Antibody substitutions against a DUF465 domain-containing protein

The target is a DUF465 domain-containing protein, and the binder is an antibody Fv, a pair of heavy and light variable domains.

Target sequence: MPASHDLYQDLNCSKEAVQQRRQQDPELDRLLDEYMDLDNQVLAAESISAGNVEDDDLRKLKEQRLSIKDKITRQLASNP

Starting binder: VH: EVQLVQSGAEVKKPGESLKISCKGSGYTFSFEVIGWVRQMPGKGLEWMGMILVYFDFPYYSEKFKVQVTISADKSISTAYLQWSSLKASDTAMYYCARVDFYSKEKILYWGQGTLVTVSS VL: DIVMTQTPLSLSVTPGQPASISCRSSQSLLDNGHNNLLHWYLQKPGQSPQLLIYEASNRASGVPDRFSGSGSGTDFTLKISRVEAEDVGVYYCMQTLQGPWTFGQGTKVEIK

Computed backbone of the complex, before any changes:
Amino acid sequence: MPASHDLYQDLNCSKEAVQQRRQQDPELDRLLDEYMDLDNQVLAAESISAGNVEDDDLRKLKEQRLSIKDKITRQLASNP
Amino acid sequence: EVQLVQSGAEVKKPGESLKISCKGSGYTFSFEVIGWVRQMPGKGLEWMGMILVYFDFPYYSEKFKVQVTISADKSISTAYLQWSSLKASDTAMYYCARVDFYSKEKILYWGQGTLVTVSS
Amino acid sequence: DIVMTQTPLSLSVTPGQPASISCRSSQSLLDNGHNNLLHWYLQKPGQSPQLLIYEASNRASGVPDRFSGSGSGTDFTLKISRVEAEDVGVYYCMQTLQGPWTFGQGTKVEIK
Repeated sequence: MPASHDLYQDLNCSKEAVQQRRQQDPELDRLLDEYMDLDNQVLAAESISAGNVEDDDLRKLKEQRLSIKDKITRQLASNP
Repeated sequence: EVQLVQSGAEVKKPGESLKISCKGSGYTFSFEVIGWVRQMPGKGLEWMGMILVYFDFPYYSEKFKVQVTISADKSISTAYLQWSSLKASDTAMYYCARVDFYSKEKILYWGQGTLVTVSS
Repeated sequence: DIVMTQTPLSLSVTPGQPASISCRSSQSLLDNGHNNLLHWYLQKPGQSPQLLIYEASNRASGVPDRFSGSGSGTDFTLKISRVEAEDVGVYYCMQTLQGPWTFGQGTKVEIK
């Protein structure tokens, strides 16, 4: 598993801190669920399909995952 | 968590076609990986393959690659296992399962199963 | 393919007594030397399989502590310290290191 896609490391937050925040912030909770769902698909594609899934399709999904991560970052910042 | 509900038991004759379904819940089904497992009567479990729903990309165990078709329809949150021409040896219980890649363990979360009986 | 071999294939146990099930793989299941991608499932009569142990030794949520897993590499063991009536069923080990993913043959546990 690539180290660069550790969500909590990228957010510079502990898993525990994020879990506390999502209990209090339904939008953050929703965004994290969506990120984890997209991430599952990316991980599956990378794990089983060295070249089997179209590069453009995987790239688009990675872009969508990044977009959601950016939304999570903004959501965390708006209610420190 | 996605809950998987499979279609009901089937009784078929050799040579007939069949498509069984595995319906997930919620808007997140498009991002699931759905696997299929066969259990022949009195036998153990066999991994058949899976589908990466977002990519509409089935990945088969070599044994099953030409025997079945794995597919999905995102619009109704449903994955399918399909035979064009059933054989008596296809008599088995078929499970669908959600495959969890988050934890790196690749753990399965199972549907209730669909019994397929193929006999003259 | 990675071949998974379970022993015994059938086990008849007096209630309250321990049980032990072995699973051997044809090659190491260590992922980069750290995590064993070996899991244990229980299929109770008339039910779908359910997860008991993941990564050789971690109990899944809700699994009683009388279940324990051990082993590494190619040799793994599931132990039930005191078998209860609800533990009846078929136990399968499964590897997820390498496709195609494979199961052991199953071990049927019955009460005497």

The site is mostly helical. One stretch runs from M36 to S47, mixing polar D37, D39, N40 and Q41 with nonpolar L38, L43, A44 and A45. A loop bearing I48, N52 and V53 then leads to helical D57, L58 and L61. Target residues have no prefix, while H: and L: mark the binder's heavy and light chains, each numbered sequentially. All structures here are computer models, and the binding outcomes are predictions drawn from them, not measurements.

At the start, the first heavy-chain loop lies by D37, L38 and Q41, the second covers the surface from Q41 to L61, and the third sits around N40.

Introducing H:F55L and H:S103G into the starting binder leaves its predicted affinity about the same. H:F55, in the second loop, rests against Q41, A45, V53, D57, L58 and L61. Leucine keeps D57 and L61 and makes a backbone hydrogen bond to Q41, while H:G103 only grazes M1 and P2. New first-loop contacts with E34 and Q41 may offset the lost packing. The start remains the running best.

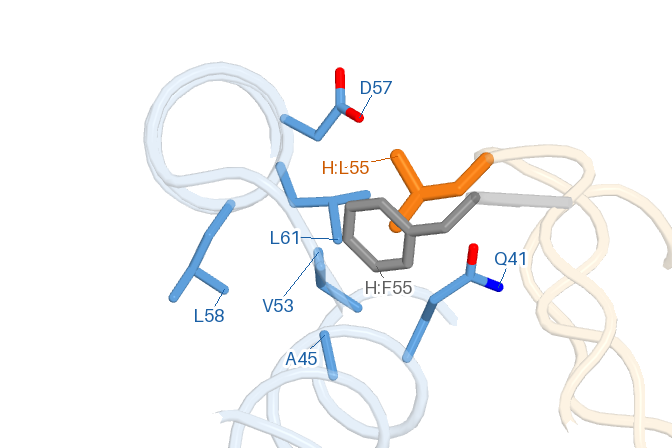
H:F55L beside target Q41, D57 and L61, with the old side chain gray, the new one orange and target residues blue. In every panel, a dashed line is a polar contact in that particular model; the text counts only contacts that most of the models share.

The predicted consequence of H:L52Q is weakened binding. The leucine, in the second loop, lies against Q41, A44, A45 and I48, a largely nonpolar patch that probably suits an amide poorly. The mutant cannot be placed reliably on the target, so its contacts are unknown. H:L52 stays.

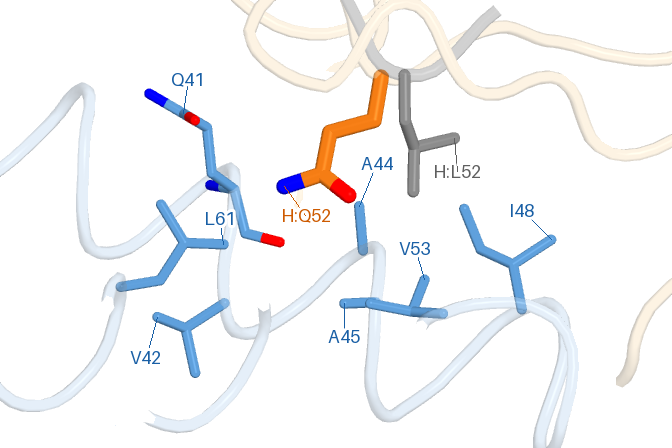
H:L52Q with target Q41, A44, A45 and I48.

Carrying H:Y54F, the modeled complex appears less stable than the running best. This second-loop tyrosine packs against Q41 and L61, and phenylalanine lacks only its hydroxyl. That suggests a role for the hydroxyl, but the mutant's position is too uncertain to show what it is. The tyrosine is retained.

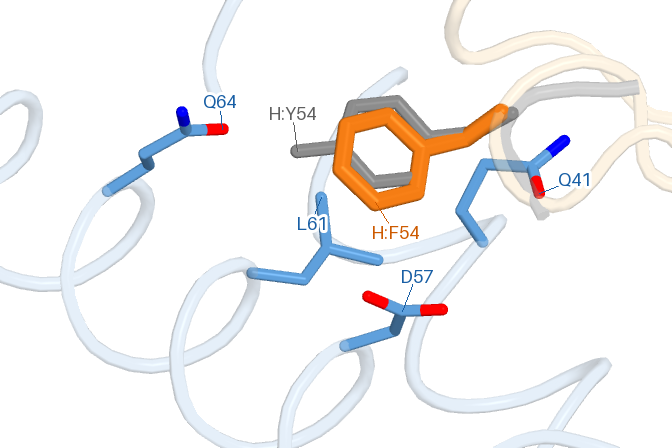
H:Y54F near target Q41, L61 and Q64.

Introducing H:Y102N raises the predicted affinity. In the third loop, tyrosine hydrogen-bonds to the backbone of M36 and D37 and leans on M36, D39 and N40. Asparagine keeps only the bond to M36, so the contacts alone do not explain the gain; a small polar group may simply fit this polar edge better. This mutant becomes the running best.

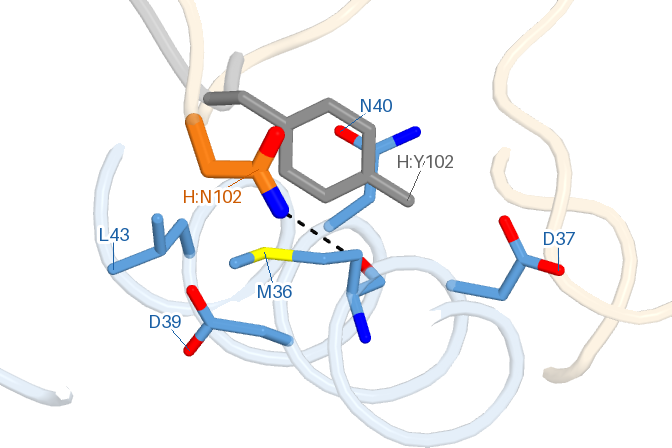
H:Y102N among target M36, D37, D39 and N40.

The expected consequence of H:M50I with H:F101L is weaker binding. Either residue at H:50 touches I48. In the third loop, H:L101 keeps the backbone bond to N40 and the packing against L43 and A44 but no longer reaches S47, and H:F55 loses A45. The ring's reach may matter, though the two substitutions cannot be separated. Neither is kept.

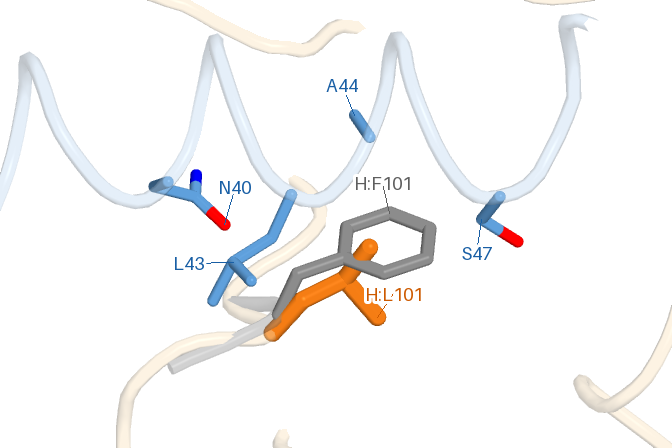
H:F101L against target N40, L43, A44 and S47.

With H:F31L and H:D100L, the modeled complex appears more stable than the running best. In the first loop, H:L31 gives up L61 but retains D37, L38 and the backbone bond to Q41. Position H:100 only brushes N40 before and after, while H:N102 gains a backbone bond to it. Removing a negative charge near an acidic helix could help, but neither substitution is tested alone. Both are carried forward.

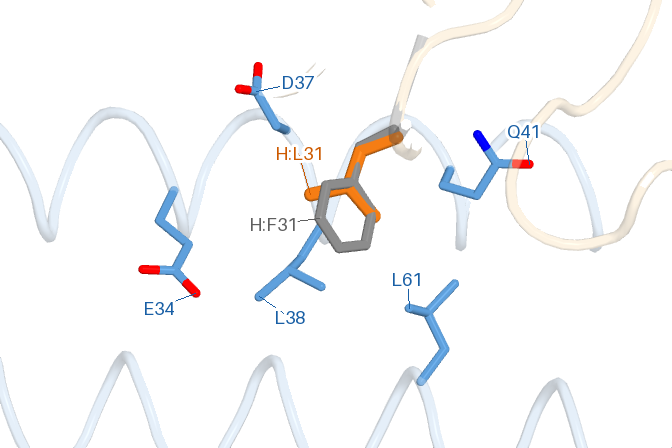
H:F31L with target D37, L38, Q41 and L61.

Introducing H:L31I and L:H34G lowers the computed affinity. Isoleucine still meets D37 and L38 but loses the backbone bond to Q41, perhaps because it branches close to the main chain. L:34 makes no lasting target contact in either form, though an indirect effect is possible. The pair is dropped.

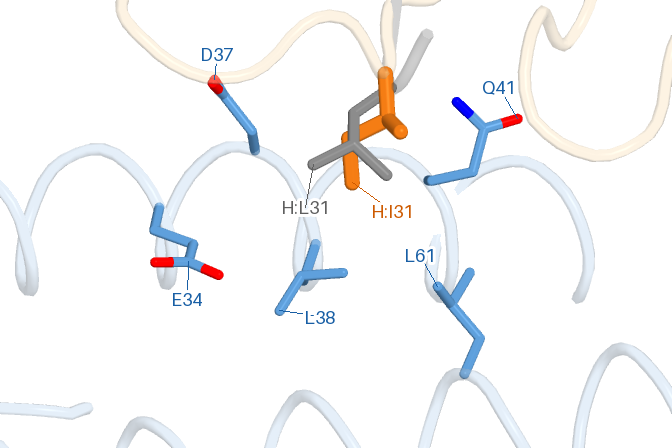
H:L31I beside target D37, L38 and Q41.

For H:F57V with H:N102R, the predicted consequence is weakened binding. In the second loop, the smaller valine holds N52 and V53 but loses I48. Arginine forms a salt bridge with D39 and touches L43, while giving up the bond to the M36 backbone. A new salt bridge thus need not outweigh accompanying losses, and the running best stands.

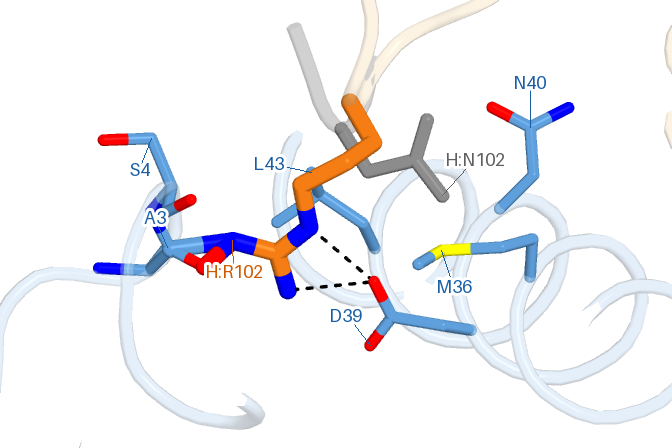
H:N102R near target M36, D39, N40 and L43.

Carrying H:Y54F and H:F55W, the modeled complex appears far less stable than the running best. H:F54 still touches Q41 and L61, but tryptophan keeps only L61 of the broad patch under H:F55, suggesting that it is too bulky to settle there. H:F57 also loses V53, and H:T28 its hydrogen bond to D37. Both substitutions are discarded.

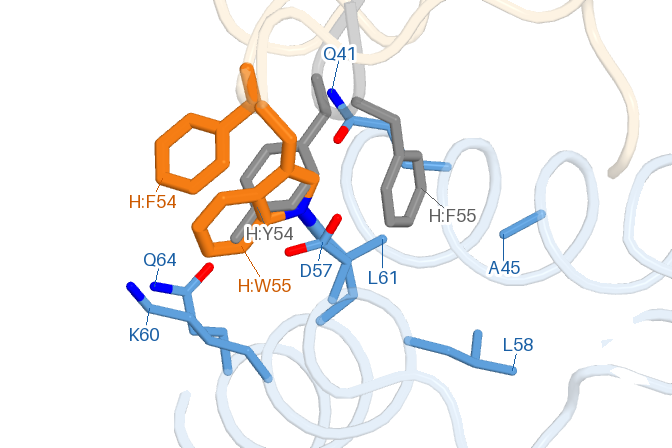
H:F55W and H:Y54F with target Q41, A45, D57 and L61.

Introducing H:F57R and L:H34I sharply lowers the predicted affinity. Phenylalanine covers I48, N52 and V53 on the target loop, whereas arginine only skims N52, V53 and E54. H:N102 also loses its backbone bond to N40. Since L:34 again has no lasting contact, lost packing at H:57 is the likelier cause. Neither is adopted.

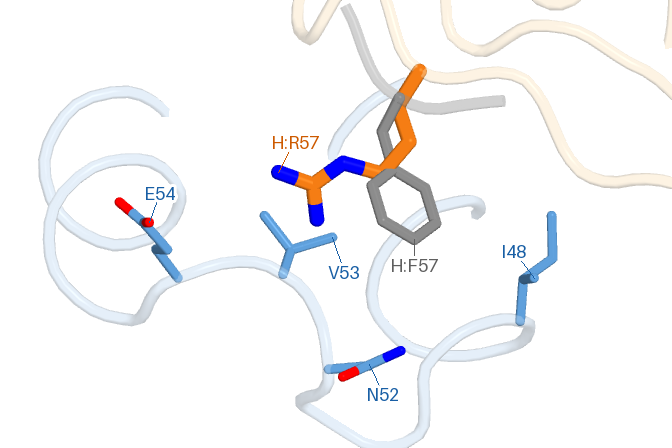
H:F57R beside target I48, N52, V53 and E54.

The computed consequence of H:F55V is greatly weakened binding. Valine reaches D57 and L61 but leaves Q41, A45, V53 and L58, and the bonds from H:T28 to D37 and from the H:N102 backbone to N40 disappear. Leucine had similarly reduced packing yet was tolerated, in an earlier background and alongside H:S103G; its greater length and its bond to Q41 may account for the difference. H:F55 stays.

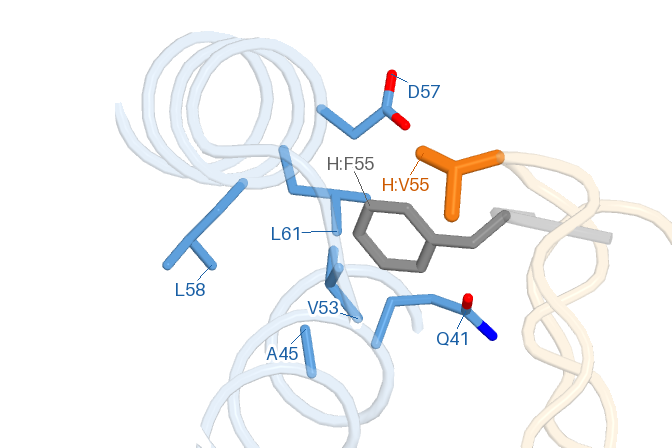
H:F55V among target A45, V53, D57, L58 and L61.

With H:F55N and L:H34G, the modeled complex appears much less stable than the running best. Asparagine makes only glancing contact with Q41, L61 and Q64, and L:34 still has no steady partner. The binder shifts, gaining some contacts but losing those of H:L31 with L38, H:Y54 with L61 and H:F57 with I48. A small amide probably cannot anchor this nonpolar patch. The mutant is set aside.

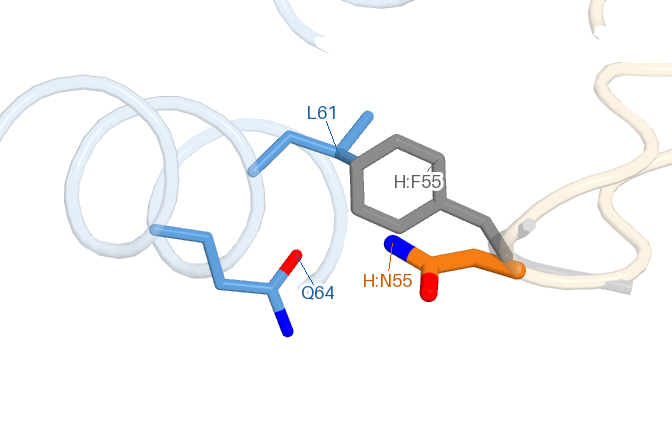
H:F55N near target L61 and Q64, with the old binder laid onto the new pose.

Introducing H:L31H and H:L100N greatly lowers the expected affinity. Histidine keeps D37 but loses L38 and the backbone bond to Q41, while H:100 remains at the fringe of N40. The H:T28 bond to D37 and the H:N102 backbone bond to N40 also go. Both substitutions make a nonpolar position polar, and either may contribute. The leucines remain.

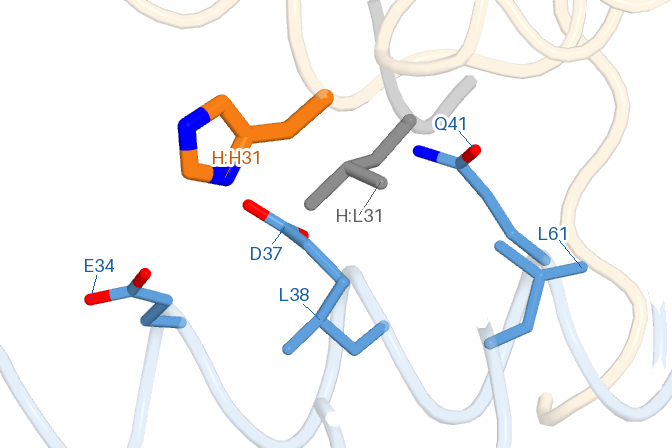
H:L31H against target D37, L38 and Q41.

The predicted consequence of H:L31M with H:E32A is strengthened binding. Flexible methionine reaches L61 while keeping D37, L38 and the backbone bond to Q41. Alanine preserves its own backbone bond to Q41 and removes a negative charge close to D37. H:Y54 gains a backbone bond to Q41, although H:N102 loses its one to N40. Added packing and relieved repulsion may both help, and this mutant becomes the running best.

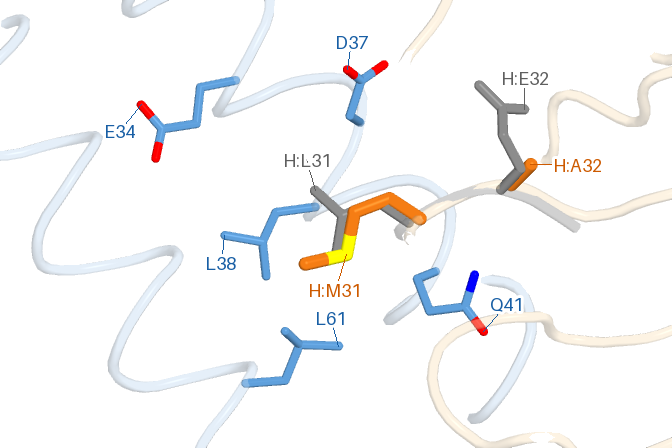
H:L31M and H:E32A with target D37, L38, Q41 and L61.

Carrying H:A32R and H:Y54R, the modeled complex appears far less stable than the running best. H:R32 adds packing against Q41 but forms no salt bridge with D37. H:R54 retains L61 and loses Q41, while H:M31 loses L38 and H:F55 loses Q41 and A45. Two long, charged side chains probably disturb the fit around Q41. Neither is kept.

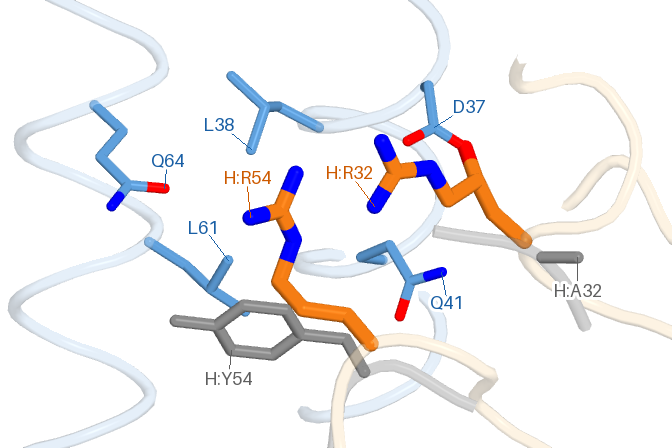
H:Y54R and H:A32R around target D37, Q41 and L61.

Introducing H:M50Q lowers the predicted affinity. This second-loop methionine only brushes S47 and I48, and glutamine makes no lasting contact, although H:L52 picks up I48. Such small changes do not readily explain the result; methionine may support the neighboring loops. It is retained.

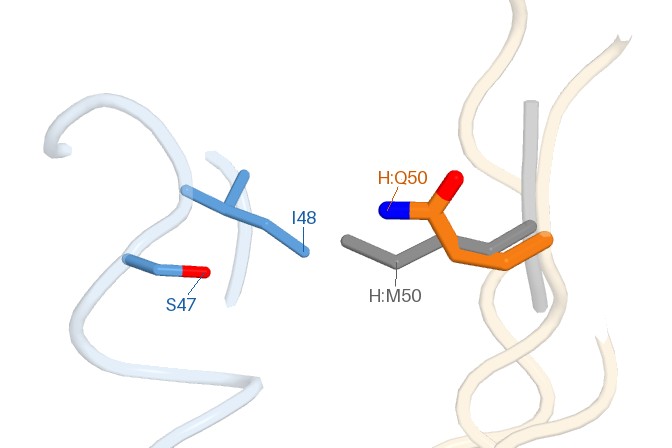
H:M50Q near target S47 and I48.

The overall best design carries H:F31M, H:E32A, H:D100L and H:Y102N relative to the start, and it is predicted to bind far better, with a confidently modeled interface.

Final binder: VH: EVQLVQSGAEVKKPGESLKISCKGSGYTFSMAVIGWVRQMPGKGLEWMGMILVYFDFPYYSEKFKVQVTISADKSISTAYLQWSSLKASDTAMYYCARVLFNSKEKILYWGQGTLVTVSS VL: DIVMTQTPLSLSVTPGQPASISCRSSQSLLDNGHNNLLHWYLQKPGQSPQLLIYEASNRASGVPDRFSGSGSGTDFTLKISRVEAEDVGVYYCMQTLQGPWTFGQGTKVEIK

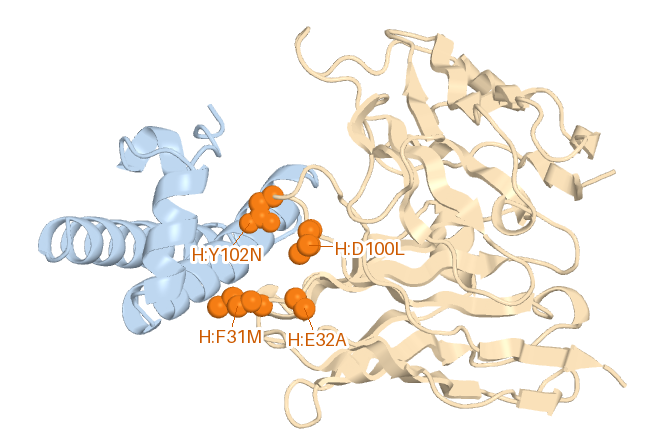
The whole final complex, target pale blue and binder pale orange, with side chains that differ from the start as orange spheres.

For this target, the predictions favor a heavy-chain interface with a nonpolar, aromatic second loop. H:F55 covers the patch around A45, V53, L58 and L61, flanked by H:Y54 on Q41 and L61, H:L52 on A44 and A45, and H:F57 and H:Y59 on I48, with methionine preferred at H:50. In the third loop, H:F101 spans L43, A44 and S47.

Along the polar stretch, they favor backbone hydrogen bonds to N40 and Q41, a compact asparagine at H:102, and a flexible nonpolar H:31 paired with a small neutral H:32. D37 is met by a hydrogen bond from H:T28 and a salt bridge from H:R98. Designs without acidic residues at H:32 and H:100 can fare better, though each of those removals comes with a partner substitution. The models argue against short, polar or oversized side chains at H:55, glutamine at H:50 or H:52, loss of the H:Y54 hydroxyl, and trading the aromatic rings of the second loop for arginine.